The target is 2-hydroxychromene-2-carboxylate isomerase from Betaproteobacteria: MSAPIDFYFDFASPYGYIAAQSIDELAARHGRAVNWHAIVLDANFQSLERIRIPNSVMRSEYILRDVQRLATYMDVPYKAPSSLGLHTDQAAKIFHALKDRDPALGRRFAQAVFRAYFVEDRNIAQDEVLQEIGRALGIEAEEWRALGHEGAARARLKAEIDLAEARGVFGSPFFIVEGERFWGNDRLPQLERWLAQGPY

The starting design is a 76-residue minibinder: MTLREALKKFYGIDLDKLSPAAQEFAREAARANGLPGFDSEVEDGFAAYVALALQFFNNGDPETARKPIKKYLRSR

A model of the two together, with the target as the first chain:
Amino acid sequence: MSAPIDFYFDFASPYGYIAAQSIDELAARHGRAVNWHAIVLDANFQSLERIRIPNSVMRSEYILRDVQRLATYMDVPYKAPSSLGLHTDQAAKIFHALKDRDPALGRRFAQAVFRAYFVEDRNIAQDEVLQEIGRALGIEAEEWRALGHEGAARARLKAEIDLAEARGVFGSPFFIVEGERFWGNDRLPQLERWLAQGPY
Amino acid sequence: MTLREALKKFYGIDLDKLSPAAQEFAREAARANGLPGFDSEVEDGFAAYVALALQFFNNGDPETARKPIKKYLRSR
Repeated sequence: MSAPIDFYFDFASPYGYIAAQSIDELAARHGRAVNWHAIVLDANFQSLERIRIPNSVMRSEYILRDVQRLATYMDVPYKAPSSLGLHTDQAAKIFHALKDRDPALGRRFAQAVFRAYFVEDRNIAQDEVLQEIGRALGIEAEEWRALGHEGAARARLKAEIDLAEARGVFGSPFFIVEGERFWGNDRLPQLERWLAQGPY
Repeated sequence: MTLREALKKFYGIDLDKLSPAAQEFAREAARANGLPGFDSEVEDGFAAYVALALQFFNNGDPETARKPIKKYLRSR
């Protein structure tokens, strides 16, 4: 039985959204399962603020264009969101609560959150938006309220982030298989070769 | 709340239905945290780390499974 791929993503990451559209099919072509892990990367982005060249505006302008070009290249629907810098911790908490009970439902929730943000330009930091997504997936209101056990949900997300950090995850999308790390959509061909032919 | 109760209520894990190896893994984690077993009260955070660790243990990756436990114990 072959080891699964661990897929790490931040719901705020458009590159994570793009990878989310292809990773399961890529893995399935090679008989691998994918475990999805939502993380919140705010601290990692803060460390880049210390680069000596003051390039944050230039990088932002490049990324806005690059994401659109990549989405088009990969035939993935994409609309640049009007709301940036969103806190994605609530979506991540709900995702893990769902995934821990029903991985397929968790997967559908994650895809719906990504679509809401990067296709429908909805503010996924708002509880009302997340509740509407849950309702559309058939999650009853009472069950929905139970998913947000604040202390337990916070601890679960913290454990994921702590483990991701200990495993050297620093970006989104990020993939780990058999201990090997691959960062970014542009590494998916190398990941696929690893799955097909073994380590190199 | 006890470790057993928290695992079942919040993370859907029934310790008694796990393999003997997974139960022993969880017991070792509890002992490392100073608990005599599964029926002692725990801080909210510990059960989450055990739940995550058990996911990796049950997928045949005990080395990764130990990392959440070690991280929790170091930072408590």

The site centers on a helical stretch of the target where Ala152, Ala155, Ala159 and Leu163 lie among charged residues, including Arg156, Glu160, Asp162 and Arg167. Nearby are the target's Lys99, Asp100 and Arg101 on another helix, and Asp6, Asn35 and His37 on strands. The binder meets this surface with helices 1, 3 and 4.

All structures and binding effects here are computed, not measured. Each step mutates the parent sequence, meaning the best design so far, and mutations carry forward only if they improve on it.

## Step 1: position 10

What does histidine in place of Phe10 do in helix 1? It is predicted to be neutral. Either ring rests against the target's His149 and Ala152, and a new backbone hydrogen bond to Arg101 brings no clear gain.

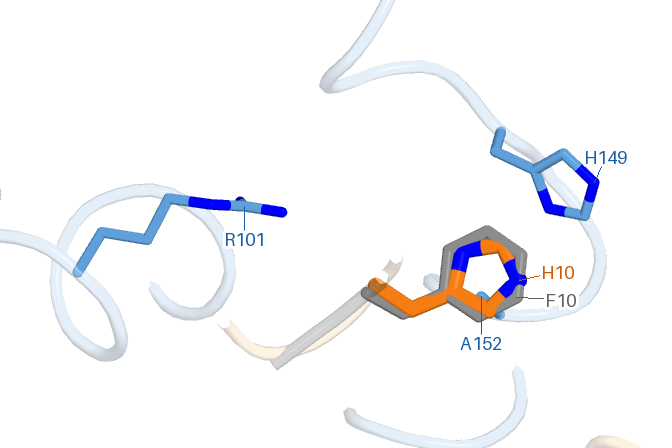
Histidine (orange) in place of Phe10 (gray), with target Arg101, His149 and Ala152 (blue). Dashes in these pictures mark polar contacts in a single prediction; the description keeps to bonds found in a majority of the models.

## Step 2: position 52

How does phenylalanine in place of Leu52 fare? The calculation strongly disfavors it. Leucine, on helix 3, fits against the target's Ala159, Glu160 and Leu163, whereas the mutant cannot be placed reliably. The ring is probably too bulky.

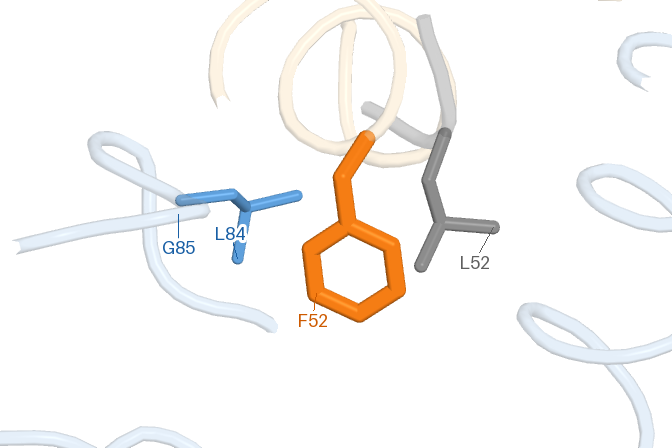
Phenylalanine in place of Leu52, binders overlaid, with target Leu84 and Gly85.

## Step 3: positions 44, 52 and 56

What about glutamate in place of Asp44, phenylalanine in place of Leu52 and leucine in place of Phe56? This helix 3 trio scores far below the parent sequence. Phe56 originally touches the target's Asp6, His37 and Leu163, but the mutant's placement is uncertain. Phe52 alone could account for that.

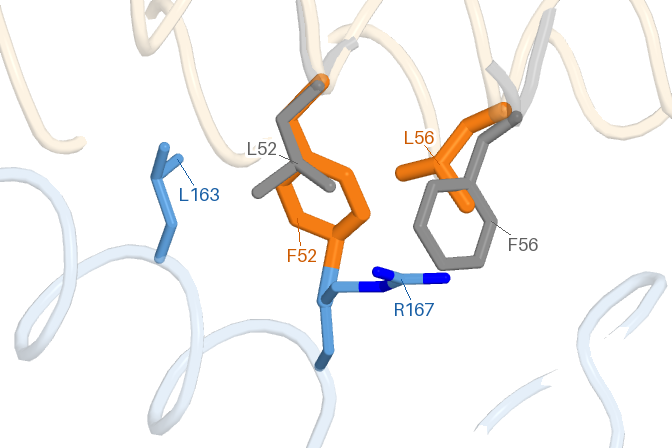
Phenylalanine in place of Leu52 and leucine in place of Phe56, binders overlaid, with target Leu163 and Arg167.

## Step 4: position 49

What happens with lysine in place of Tyr49, also on helix 3? Predicted affinity decreases sharply. Tyrosine covers the target's Ala159 and hydrogen-bonds to Lys158 and Asp162. Lysine could in principle pair with that aspartate, yet no dependable binding mode emerges, suggesting that charge cannot replace the ring and hydroxyl.

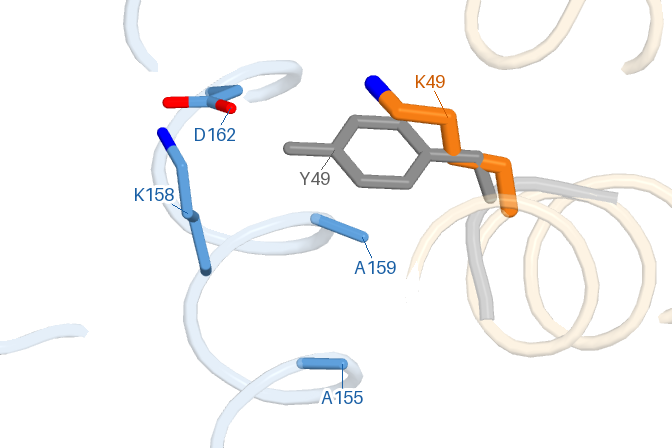
Lysine in place of Tyr49, with target Lys158, Ala159 and Asp162.

## Step 5: position 11

How does asparagine in place of Tyr11 compare? It is predicted to be beneficial and joins the parent sequence. This helix 1 tyrosine leans on the target's Arg156 and hydrogen-bonds to the Ala152 backbone. Asparagine bonds to Asp100 instead, so a smaller polar group may suit this charged spot.

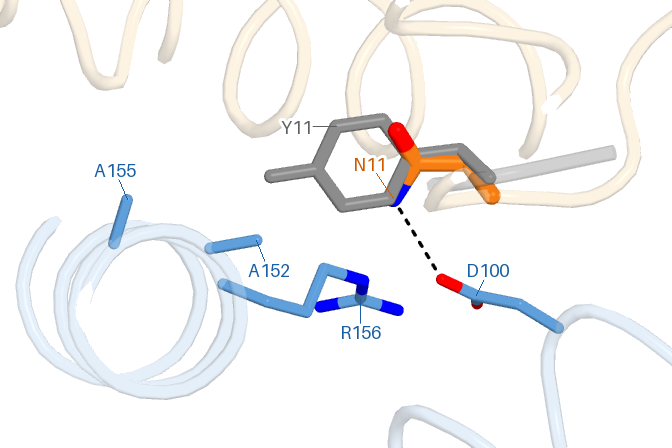
Asparagine in place of Tyr11, with target Asp100, Ala152 and Arg156.

## Step 6: position 49

What does phenylalanine in place of Tyr49 do? It is expected to hurt badly. The ring still meets the target's Ala159 but loses both its packing and its hydrogen bond with Asp162. Only a hydroxyl has been removed, which points to that bond as an anchor.

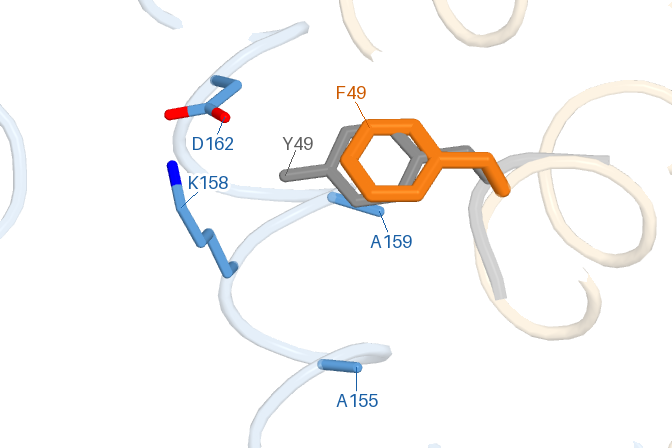
Phenylalanine in place of Tyr49, with target Ala159 and Asp162.

## Step 7: positions 67 and 71

How does helix 4 respond to valine in place of Lys67 and arginine in place of Lys71? Predicted affinity is essentially unchanged. Valine keeps the contact with the target's Leu163, while arginine trades packing against Asp162 for a salt bridge to Glu165.

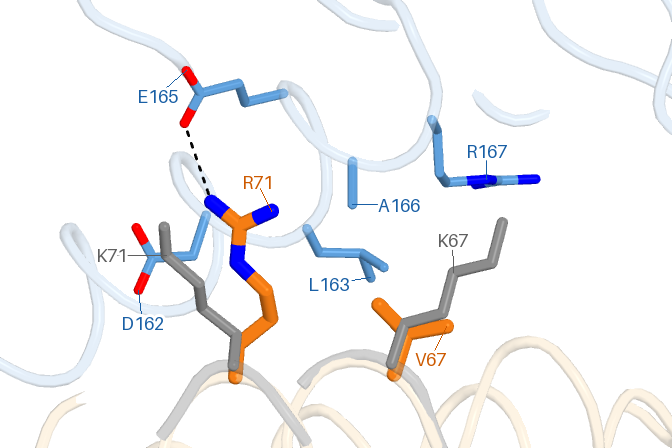
Valine in place of Lys67 and arginine in place of Lys71, with target Asp162, Leu163 and Glu165.

## Step 8: position 9

What about aspartate in place of Lys9, in helix 1? It is predicted to be strongly deleterious. The backbone hydrogen bond to the target's Arg101 survives, so the contacts offer no explanation. Reversing the charge may disturb longer-range electrostatics or the helix itself.

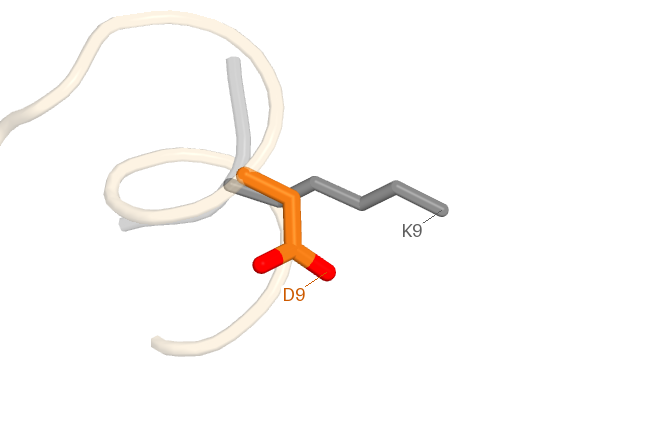
Aspartate in place of the binder's Lys9.

## Step 9: positions 10 and 56

What comes of histidine in place of both Phe10 and Phe56? The pair is favored by the calculation and carried forward. His10 keeps the target's Ala152, leaves His149 and adds a backbone hydrogen bond to Arg101. His56 retains Leu163 but releases Asp6, His37 and Arg167. His10 was neutral earlier, hinting that His56 matters, though the background has since changed.

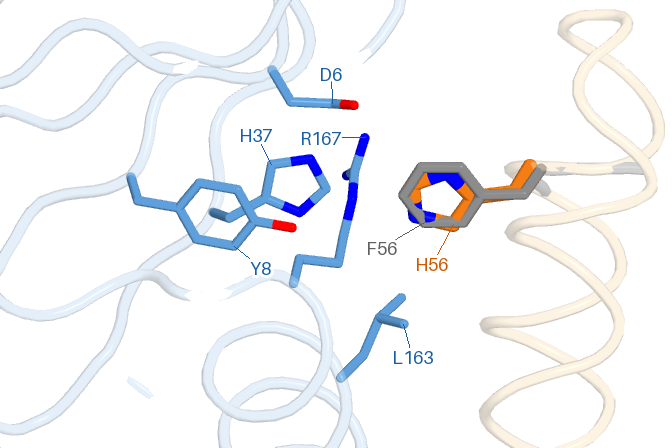
Histidine in place of Phe56, with target Asp6, His37, Leu163 and Arg167.

## Step 10: positions 11, 56 and 67

How do phenylalanine in place of Asn11, tyrosine in place of His56 and arginine in place of Lys67 fare? They score far below the parent sequence. Tyr56 and Arg67 gain hydrogen bonds to the target's Arg167 and Ala166 backbone, respectively. However, Phe11 abandons Asp100 for Arg156, which loses its contacts with the binder's Leu52 and Gln55. That rearrangement may outweigh the new bonds.

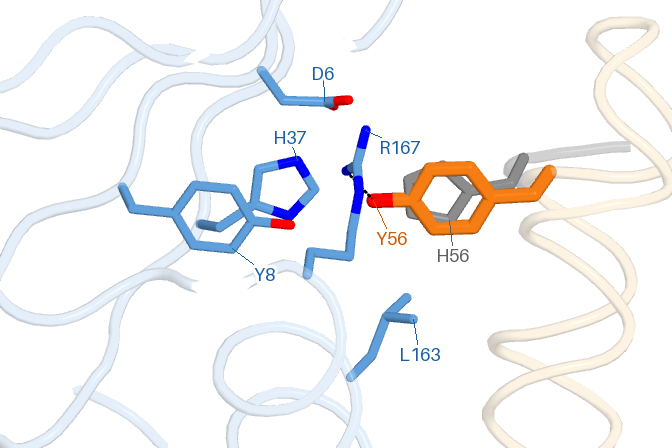
Tyrosine in place of His56, with target Asp6, Leu163 and Arg167.

## Step 11: positions 55, 68 and 71

What about glutamate in place of Gln55, threonine in place of Pro68 and isoleucine in place of Lys71? Predicted affinity increases, and all three enter the parent sequence.

On helix 3, glutamine hydrogen-bonds to the target's Asp100 and Arg156. Glutamate forms salt bridges with Lys99 and Arg156 and a hydrogen bond with Asn35, despite lying near the acidic Asp100 and Glu160. On helix 4, Thr68 loosens proline's contact with the target's Leu163, while Ile71 extends its position's packing from Asp162 to Leu163 and Ala166. Charge pairing and nonpolar contact may both contribute, but their shares cannot be separated.

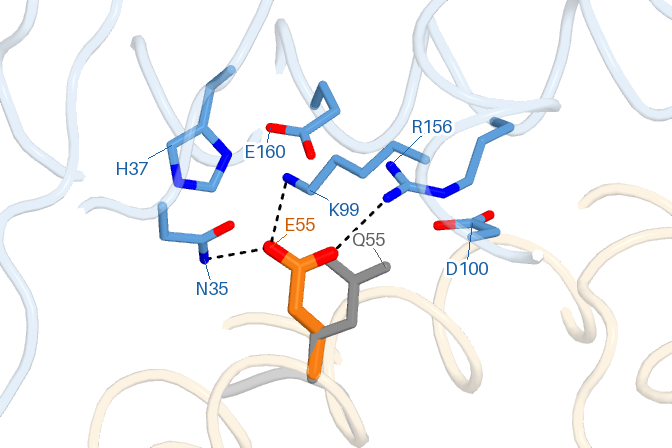
Glutamate in place of Gln55, with target Asn35, Lys99 and Arg156.

## Step 12: positions 12, 44 and 52

What follows from alanine in place of Gly12, tyrosine in place of Asp44 and threonine in place of Leu52? The calculation strongly disfavors them. The binder shifts, loop residue Ala12 finds no lasting partner, and Tyr44 loses aspartate's contacts with the target's Gly151 and Ala152. Thr52 merely grazes the target's Leu163, and is perhaps too short to fill leucine's space.

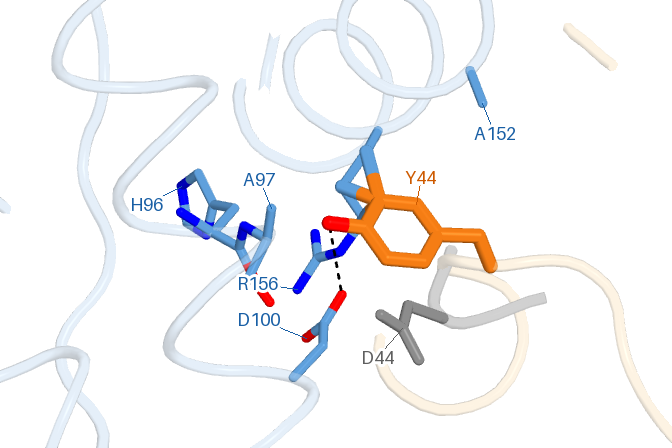
Tyrosine in place of Asp44, binders overlaid, with target Asp100, Ala152 and Arg156.

## Step 13: position 11

How does histidine in place of Asn11 compare? It scores about level with the parent sequence. Histidine preserves the hydrogen bond to the target's Asp100 and adds contact with Arg156, apparently doing much the same polar job.

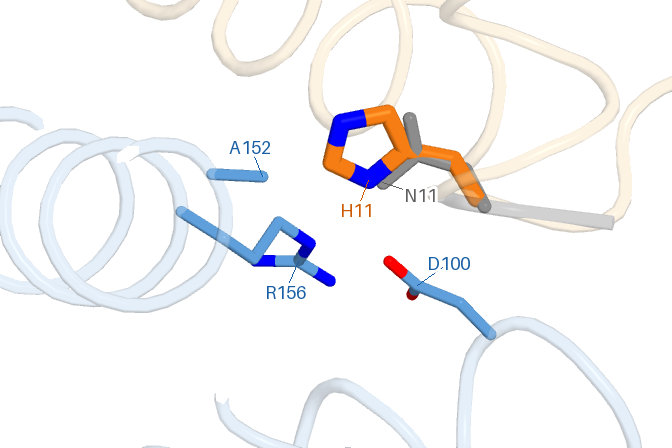
Histidine in place of Asn11, with target Asp100, Ala152 and Arg156.

## Step 14: positions 10 and 52

What do leucine in place of His10 and glutamine in place of Leu52 do? Predicted affinity decreases steeply. Both positions keep their partners, and Gln52 even hydrogen-bonds to the target's Glu160, although the binder's Asn11 lets go of the target's Asp100. Burying a polar amide where leucine sat may be costly, but neither mutation is tested alone.

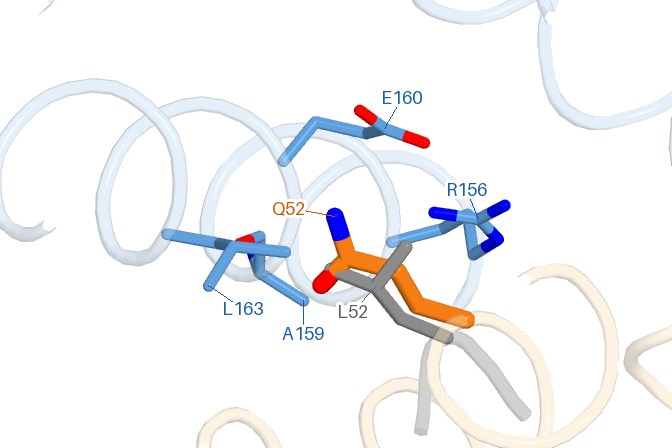
Glutamine in place of Leu52, with target Arg156, Ala159, Glu160 and Leu163.

## Step 15: positions 11 and 26

What about histidine in place of Asn11 with valine in place of Ala26? The pair is predicted to be neutral. His11 again engages the target's Asp100 and Arg156, while position 26, on helix 2, stays outside the interface with either side chain.

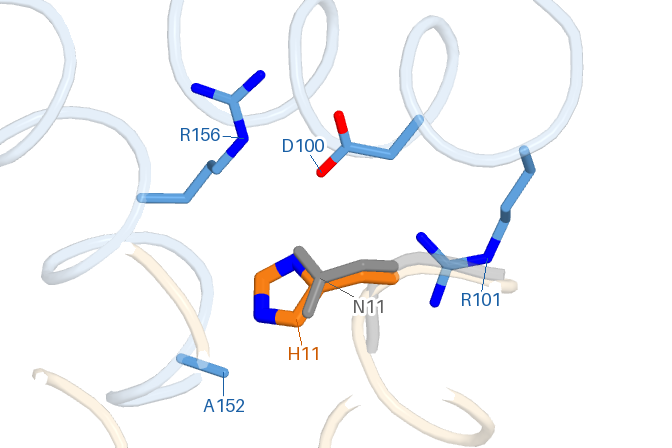
Histidine in place of Asn11, with target Asp100, Arg101 and Arg156.

## Step 16: positions 56, 67 and 68

How do tyrosine in place of His56, leucine in place of Lys67 and isoleucine in place of Thr68 fare? Together they are expected to hurt. Ile68 closes on the target's Leu163 as Leu67 withdraws, and Tyr56 gains hydrogen bonds to the target's Tyr8, His37 and Arg167. Possibly offsetting this, the binder's Glu55 and Asp61 lose their respective links to the target's Asn35 and Arg167.

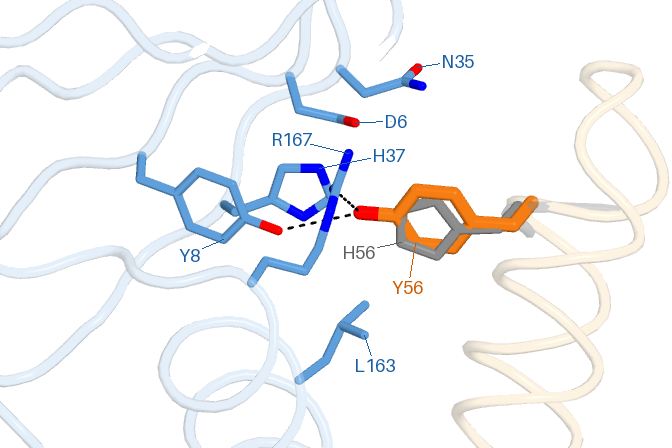
Tyrosine in place of His56, with target Tyr8, Asn35, His37 and Arg167.

## Step 17: positions 11 and 51

What happens with histidine in place of Asn11 and aspartate in place of Ala51? Predicted affinity holds roughly steady. His11 rests on the target's Arg156 without bonding to Asp100. On helix 3, where alanine had no stable partner, Asp51 forms a salt bridge to Arg156 but approaches the like-charged Asp100. Gains and losses may cancel.

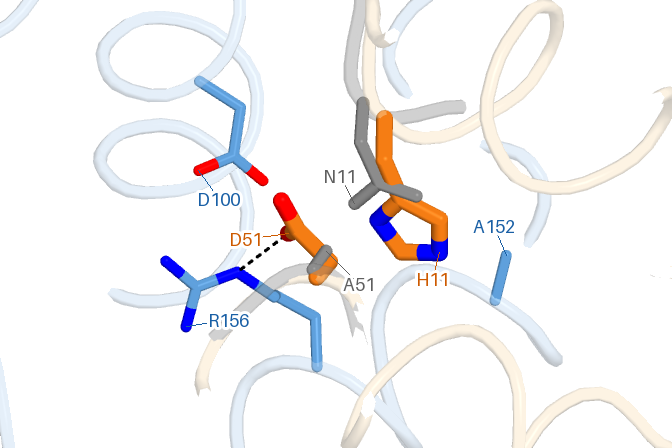
Histidine in place of Asn11 and aspartate in place of Ala51, with target Asp100 and Arg156.

## What this target wants

The best design comes from step 11 and scores far above the start: MTLREALKKHNGIDLDKLSPAAQEFAREAARANGLPGFDSEVEDGFAAYVALALEHFNNGDPETARKTIKIYLRSR

It carries Asn11 from step 5, His10 and His56 from step 9, and Glu55, Thr68 and Ile71 from step 11.

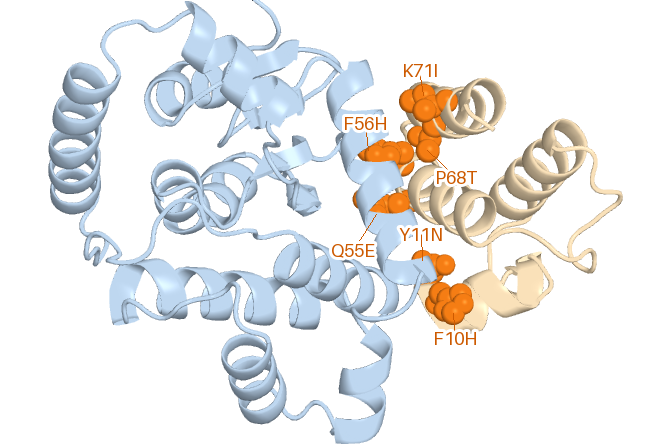
The final complex, with the target pale blue, the binder pale orange and the mutated side chains as orange spheres.

The predictions favor an interface built around the binder's helix 3. Tyr49 supplies a ring for the target's Ala159 and a hydroxyl for Asp162, while Leu52 lays a medium-sized aliphatic side chain across Arg156, Ala159, Glu160 and Leu163. At binder position 11, they favor a compact polar residue, asparagine or histidine, near the target's Asp100.

With support only from combined mutations, they also favor glutamate at 55 between the target's Lys99 and Arg156, histidines at 10 and 56, and isoleucine at 71 against the target's Leu163 and Ala166.

The calculations argue against losing the Tyr49 hydroxyl, phenylalanine at 52 and aspartate at 9. Combinations with a polar residue at 52 or tyrosine at 56 are disfavored too, even when they add hydrogen bonds.